Researcher: The target is an ArsR family transcriptional regulator from Aurantimonas, with this sequence: MSDNPDLRNLGLTPTRIFLMHRLNEGPEEDCVGLEMNEMTGRELHTADYLTGAKLAEVVPGWRMTFWYRLTPRGREMMQVLSALGL

The starting binder is a nanobody: QVQLQESGGGLVQPGGSLRLSCAASGFTSNVILMNWVRQAPGEGREWVSSITGFSGVTYYADSVKGRFTIARDNVKNTLYLLMDSLKSDDTAVYYCARLQLSSSGSGNVEESWGQGTQVTVSS

Computed backbone of the complex, before any changes:
């Protein structure tokens, strides 16, 4: 049920969609994402995929921390996913 | 354990170019992010550029965009920073920094830093 062939053709597997939701938590104006030190190895590999797909990006934070957050394109995709009930 | 060593710094005139290198040795697998960070005298560390470990996506601070290029050579386990159109404000010690998954199998992210290489831009 969570596997949609059209979404997989776009490269959006259930695991990738789940991580996009995690990156989208909180108010849009905060858009802070997740710190790499708080992510698992599987999440980091998935985030790297999303970064190559231009749905996520790396952002430096204070005290030289590094974060993944959704790009504007990623946030637009979240709207599409929400309309599909995903 | 990974060890990082920067090289290629030096004294250069404004408008000049340098190529910095950062050689990685030891446990060099499972890299998540490779970075250049600089620190000018009396100032805090400033992020310069990053490249992602698998997909190779590059990022640049606004202050260096269009002038600096980050690159990597996975065969030599070496990170590069090609610096063009250098300005006096680029004077700093340049560090490479690396985030990778721990070799211990814990799944933790480890952060490693080199000792730095001095870049001085002076007329």
């Amino acid at each position: 049920m969570s596997d949609n062939p059209d979404l997989r053709n776009l490269g959006l597997t259930p695991t990738r969609i789940f991580l996009m939701h995690r990156l989208n938590e909180g108010p849009e104006e905060d858009c802070v994402g997740l710190e790499m030190n708080e992510m698992t190895g599987r999440e980091l590999h998935t985030a790297d995929y999303l970064t190559g797909a231009k749905l996520a990006e790396v952002v430096p934070g204070w005290r030289m921390t590094f974060w993944y957050r959704l790009t504007p394109r990623g946030r637009e995709m979240m709207q599409v996913l929400s309309a599909l009930g995903l | 354990q990974v060890q990082l060593q920067e090289s290629g710094g030096g004294l250069v005139q404004p408008g000049g170019s340098l190529r910095l290198s950062c050689a990685a040795s030891g446990f060099t697998s499972n890299v998540i992010l490779m970075n250049w960070v600089r620190q000018a005298p009396g100032e805090g560390r400033e992020w310069v550029s990053s490249i992602t470990g698998f997909s190779g996506v590059t990022y640049y601070a606004d202050s260096v965009k269009g002038r600096f290029t980050i690159a990597r050579d996975n065969v030599k386990n070496t990170l590069y920073l090609l610096m063009d159109s250098l300005k006096s404000d680029d004077t700093a010690v340049y560090y490479c920094a690396r985030l990778q998954l721990s070799s211990s199998g814990s799944g933790n992210v480890e952060e490693s830093w080199g000792q730095g290489t001095q870049v001085t831009v002076s007329s």

Where does it sit?

Modeller: On a site combining target helix residues, including Leu44, His45, Asp48 and Thr51, with a largely hydrophobic strand surface around Val58, Pro60, Met64 and Phe66, and loop residues such as Met36 and Asn37. Numbering is sequential along each chain, not an antibody scheme. All structures and binding outcomes here are computed predictions, not laboratory measurements.

Researcher: The first candidate changes the binder's threonine 52 to lysine and phenylalanine 54 to leucine, both in CDR2. What happens?

Modeller: Thr52 grazes target Asp48, Thr51 and Val58, while Phe54's backbone hydrogen-bonds to Asp48. The candidate scores far below the parent, meaning the best design so far. It has no reliable bound arrangement, and neither change can be blamed individually.

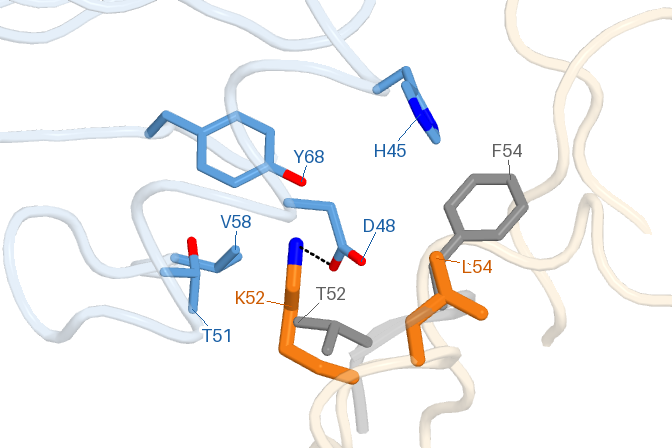
Threonine 52 to lysine and phenylalanine 54 to leucine, with old side chains gray, new ones orange, and target His45, Asp48, Thr51, Val58 and Tyr68 blue. Each close-up shows one of several predicted models, with close polar atoms joined by dashes; only those that persist from model to model count as bonds in the text.

Researcher: What about asparagine 35 to methionine in CDR1?

Modeller: Asn35 rests against target Phe66. The modelled interaction gets much weaker, and the binder's placement becomes uncertain. Methionine often suits aromatic neighbours, but may be too long for this space.

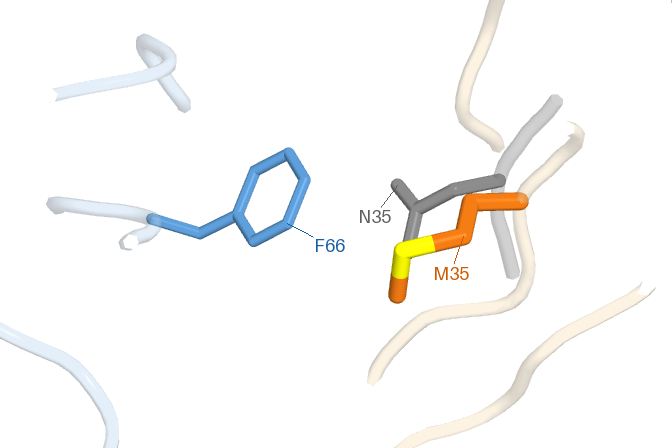
Asparagine 35 to methionine, beside target Phe66.

Researcher: And leucine 33 to valine?

Modeller: Leu33, also in CDR1, nestles against target Met36, Val58 and Phe66. Predicted affinity decreases sharply. No dependable complex emerges, but the shorter valine probably cannot reach across this hydrophobic patch.

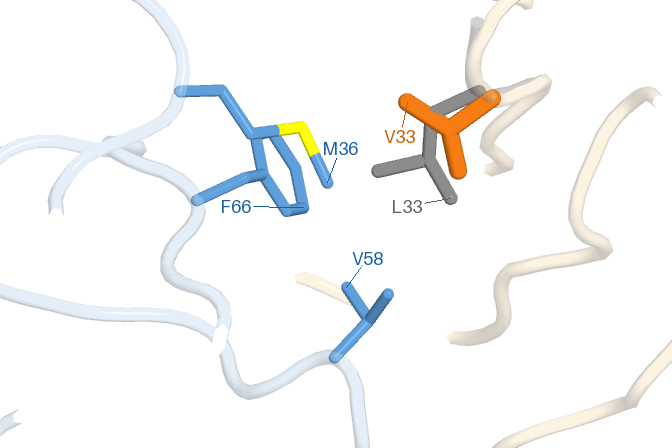
Leucine 33 to valine, with target Met36, Val58 and Phe66.

Researcher: How does threonine 52 to aspartate fare?

Modeller: Thr52 only brushes target Asp48, Thr51 and Val58. The change is predicted to destabilize the complex greatly, leaving no trustworthy contacts to inspect. Repulsion between the new carboxylate and Asp48 is one plausible cause.

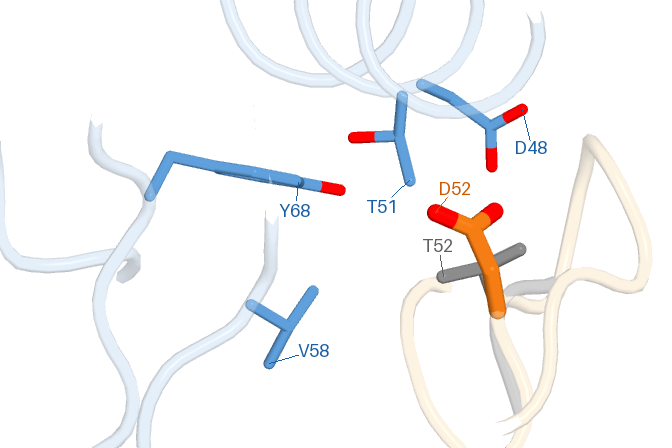
Threonine 52 to aspartate, overlaid on the parent's pose, near target Asp48, Thr51, Val58 and Tyr68.

Researcher: Next door, what does glycine 53 to alanine do?

Modeller: Gly53 makes marginal contact with target Asp48. This candidate scores far above the parent and replaces it. Ala53's backbone hydrogen-bonds to Asp48, while binder Phe54 gains packing against target His45, and binder Ser55 against Asp48. Alanine restricts backbone freedom, so it may steady CDR2 in a shape that fits the helix.

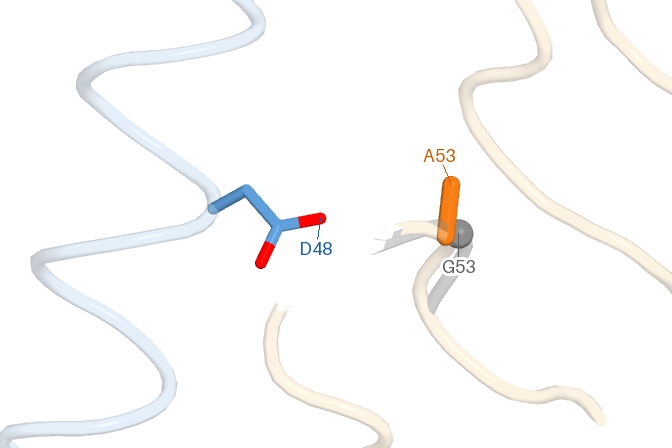
Glycine 53 to alanine, beside target Asp48.

Researcher: With Ala53 carried forward, what about serine 55 to arginine plus valine 57 to isoleucine?

Modeller: Ser55 lies against target Asp48, hydrogen-bonding through both backbone and hydroxyl, and Val57 meets target Thr51. The pair is predicted to impair binding severely, with no convincing placement. Losing the small hydroxyl side chain could matter, as could extra bulk at either position.

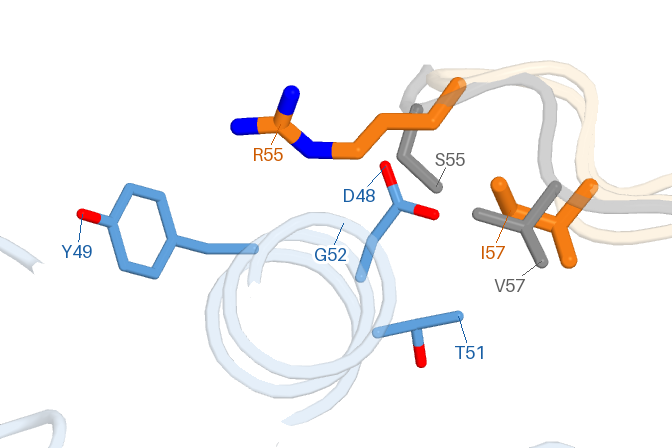
Serine 55 to arginine and valine 57 to isoleucine, with target Asp48, Tyr49, Thr51 and Gly52.

Researcher: Suppose the changes are phenylalanine 54 to histidine and valine 57 to histidine?

Modeller: Phe54 packs against target His45 and Asp48, with its backbone bonded to the latter, while Val57 touches Thr51. Predicted affinity decreases steeply, and the bound geometry is unresolved. Polar rings may substitute poorly for these hydrophobic groups, though their effects cannot be separated.

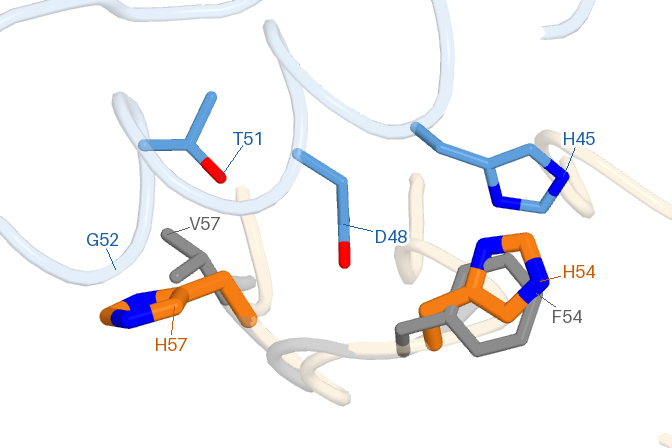
Phenylalanine 54 to histidine and valine 57 to histidine, with target His45, Asp48, Thr51 and Gly52.

Researcher: And isoleucine 32 to tryptophan with tyrosine 59 to isoleucine?

Modeller: Ile32 in CDR1 contacts target Leu44. Tyr59 in CDR2 lies along target Glu57 and Val58, hydrogen-bonding to Val58's backbone. The candidate scores far below the parent and cannot be positioned reliably. Isoleucine lacks tyrosine's hydroxyl, and tryptophan might crowd the helix; either could contribute.

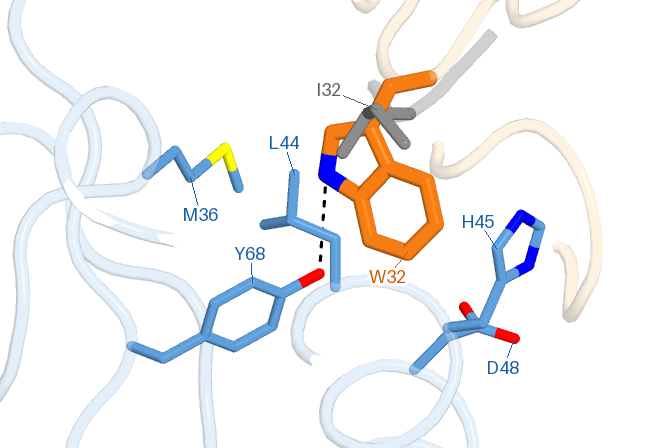
Isoleucine 32 to tryptophan, among target Met36, Leu44, His45, Asp48 and Tyr68.

Researcher: What comes of threonine 52 to alanine with serine 55 to aspartate?

Modeller: Thr52 skims target Asp48, Thr51, Val58 and Tyr68, while Ser55 hydrogen-bonds to Asp48. The modelled interaction gets far weaker, without a credible bound structure. I suspect trading a hydrogen-bond donor for a negative charge beside Asp48, but the alanine may also matter.

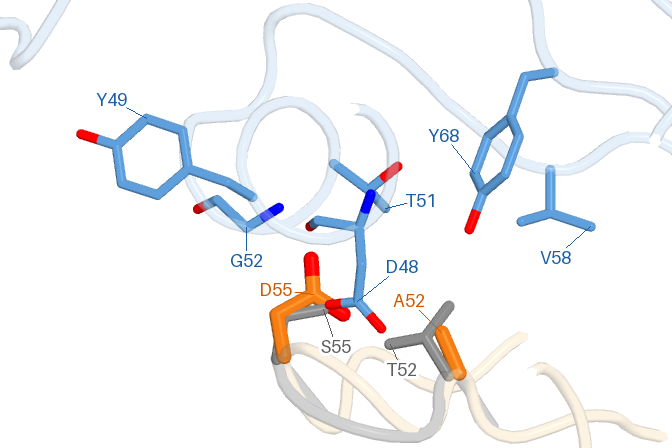
Serine 55 to aspartate and threonine 52 to alanine, overlaid on the parent's pose, with target Asp48, Tyr49, Thr51, Val58 and Tyr68.

Researcher: In CDR3, what about leucine 101 to proline?

Modeller: Leu101 sits against target Gly41. Predicted affinity is essentially unchanged, so the parent stays. Pro101 has no persistent target contact, while binder Val109 gains a backbone hydrogen bond to target Asn37. Either the leucine's contact matters little or the new bond compensates.

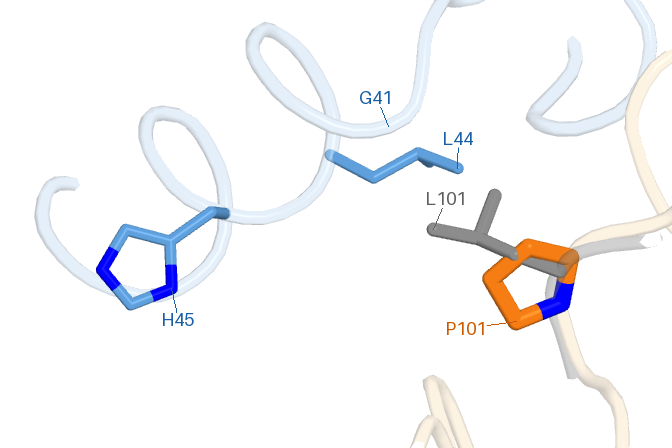
Leucine 101 to proline, near target Gly41, Leu44 and His45.

Researcher: How about threonine 52 to histidine together with valine 109 to asparagine?

Modeller: Thr52 lightly touches target Asp48, Thr51, Val58 and Tyr68, and Val109 leans on target Asn37. Together the changes are predicted to destabilize the complex substantially. The new contacts are uncertain, so crowding at 52 and lost nonpolar packing at 109 both remain possibilities.

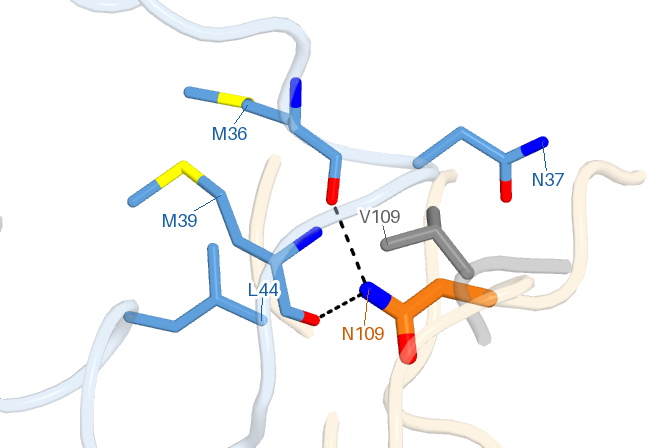
Valine 109 to asparagine, with target Met36, Asn37, Met39 and Leu44.

Researcher: And valine 57 to tyrosine with tyrosine 59 to leucine?

Modeller: Val57 covers target Thr51, while Tyr59 packs along the target strand and bonds to Val58's backbone. This candidate scores far below the parent, with no well-defined placement. Leucine cannot supply that hydrogen bond, although the pair cannot show which change is responsible.

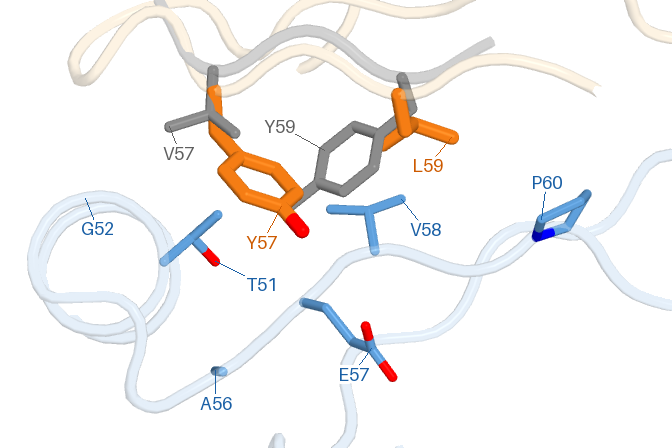
Tyrosine 59 to leucine and valine 57 to tyrosine, with target Thr51, Gly52, Ala56, Glu57, Val58 and Pro60.

Researcher: What does valine 57 to tyrosine do alone?

Modeller: Again, the valine's partner is target Thr51. The change is predicted to impair binding heavily. Tyr57 packs against target Asp48, Thr51 and Gly52, and binder Phe54 reaches target Leu44, but binder Ala53, Phe54 and Ser55 all lose their backbone hydrogen bonds to Asp48. The large ring seems to displace CDR2, and the added packing apparently cannot repay that loss.

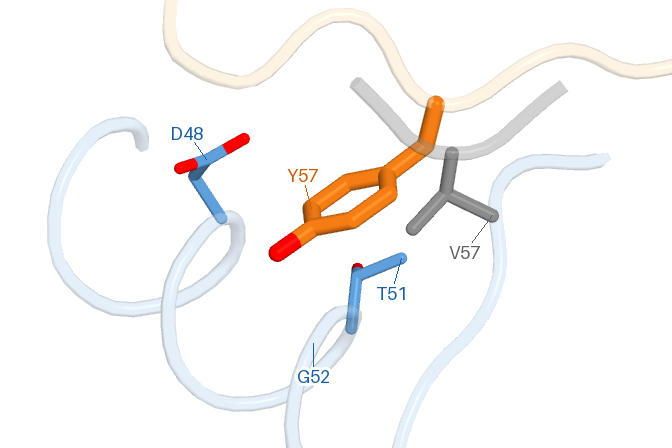
Valine 57 to tyrosine, with target Asp48, Thr51 and Gly52.

Researcher: What about phenylalanine 54 to isoleucine with serine 106 to arginine?

Modeller: Phe54 contacts target His45 and Asp48, whereas Ser106 in CDR3 has no consistent target partner. Predicted affinity increases, and both changes pass into the new parent. Ile54 keeps the same packing partners and the backbone bond to Asp48, while Arg106 makes no lasting target contact. The contacts don't explain the gain, and neither change can take sole credit.

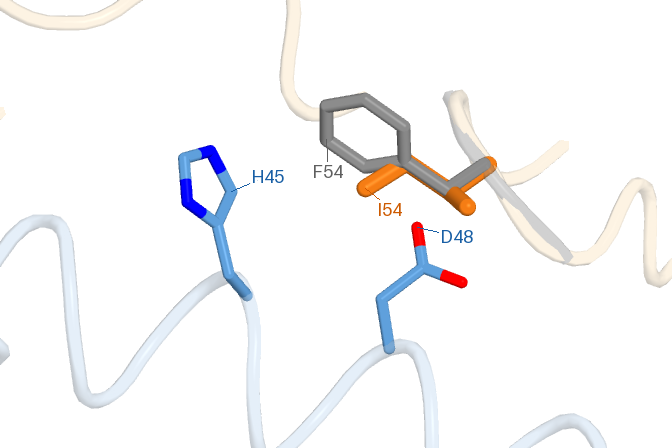
Phenylalanine 54 to isoleucine, beside target His45 and Asp48.

Researcher: On that parent, what does glycine 107 to arginine do?

Modeller: Gly107 has no regular contact with the target. The candidate scores about level with the parent, so glycine stays. Arg107 and binder Asn108 now both touch target Asn37, but this packing appears to bring little net benefit.

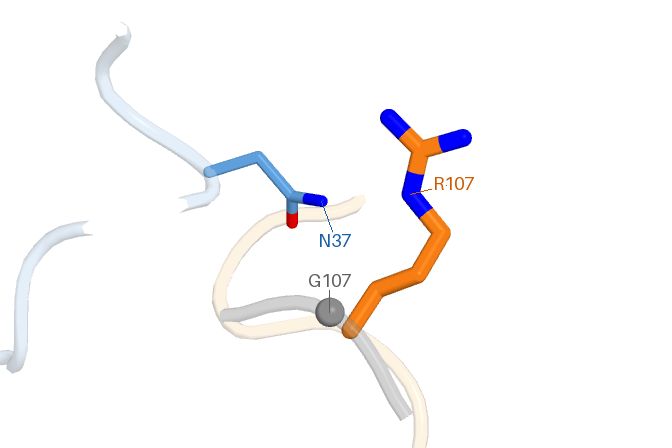
Glycine 107 to arginine, beside target Asn37.

Researcher: And valine 109 to serine?

Modeller: In this parent, Val109 packs against target Met36 and Asn37, and its backbone hydrogen-bonds to Asn37. The modelled interaction gets much weaker. Ser109 forms a hydrogen bond to Asn37, but the valine's packing disappears, and binder Leu99 loses contact with target Phe66. Valine probably both covers the target loop and helps position CDR3.

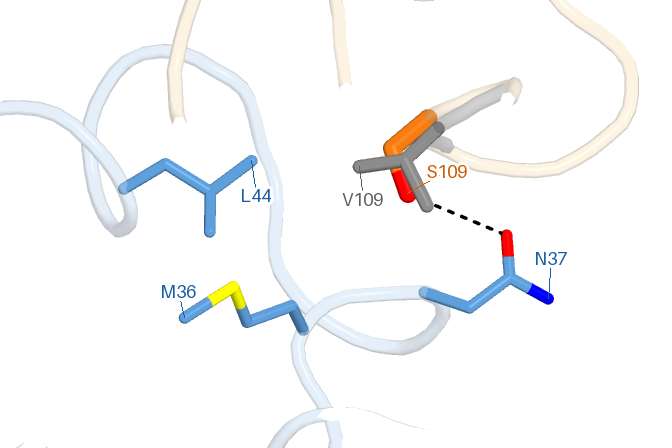
Valine 109 to serine, with target Met36, Asn37 and Leu44.

Researcher: Which design comes out best overall?

Modeller: The one combining glycine 53 to alanine, phenylalanine 54 to isoleucine and serine 106 to arginine. It scores far above the start, and its interface is confidently predicted. Its sequence is: QVQLQESGGGLVQPGGSLRLSCAASGFTSNVILMNWVRQAPGEGREWVSSITAISGVTYYADSVKGRFTIARDNVKNTLYLLMDSLKSDDTAVYYCARLQLSSSGRGNVEESWGQGTQVTVSS

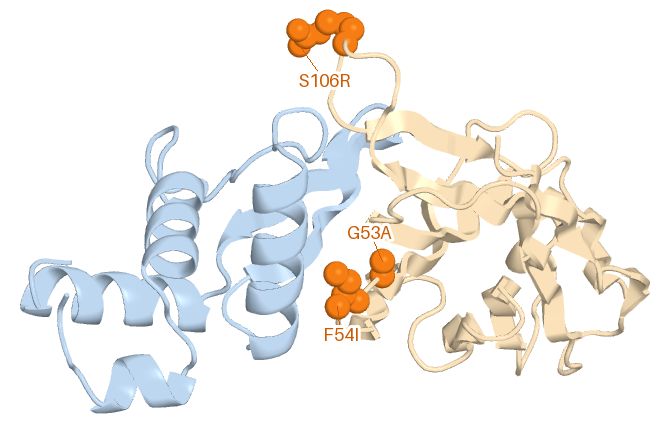
The whole final complex, with the target pale blue, the binder pale orange and side chains differing from the start as orange spheres.

Researcher: So what does this target want from a binder?

Modeller: The predictions favor a CDR2 whose backbone at 53 to 55 hydrogen-bonds to target Asp48. That goes with alanine over glycine at 53, hydrophobic isoleucine or phenylalanine at 54, and compact valine at 57 against target Thr51. Binder Thr52, Ser55 and Tyr59 look worth keeping, the latter two for their hydroxyl bonds, although most evidence there comes from paired changes.

They also favor nonpolar packing, with binder Leu33 reaching target Met36, Val58 and Phe66, and binder Val109 against target Met36 and Asn37. Binder Ile32, Leu99 and framework residues Val37, Trp47 and Trp113 cover further hydrophobic surface, though their individual importance is untested. Positions 101 and 107 appear more tolerant.

The predictions argue against negative charge beside target Asp48, a bulky ring at 57, methionine replacing Asn35, a shorter side chain at 33 and a polar one at 109. They favor preserving the backbone bonds to Asp48 over adding packing at their expense.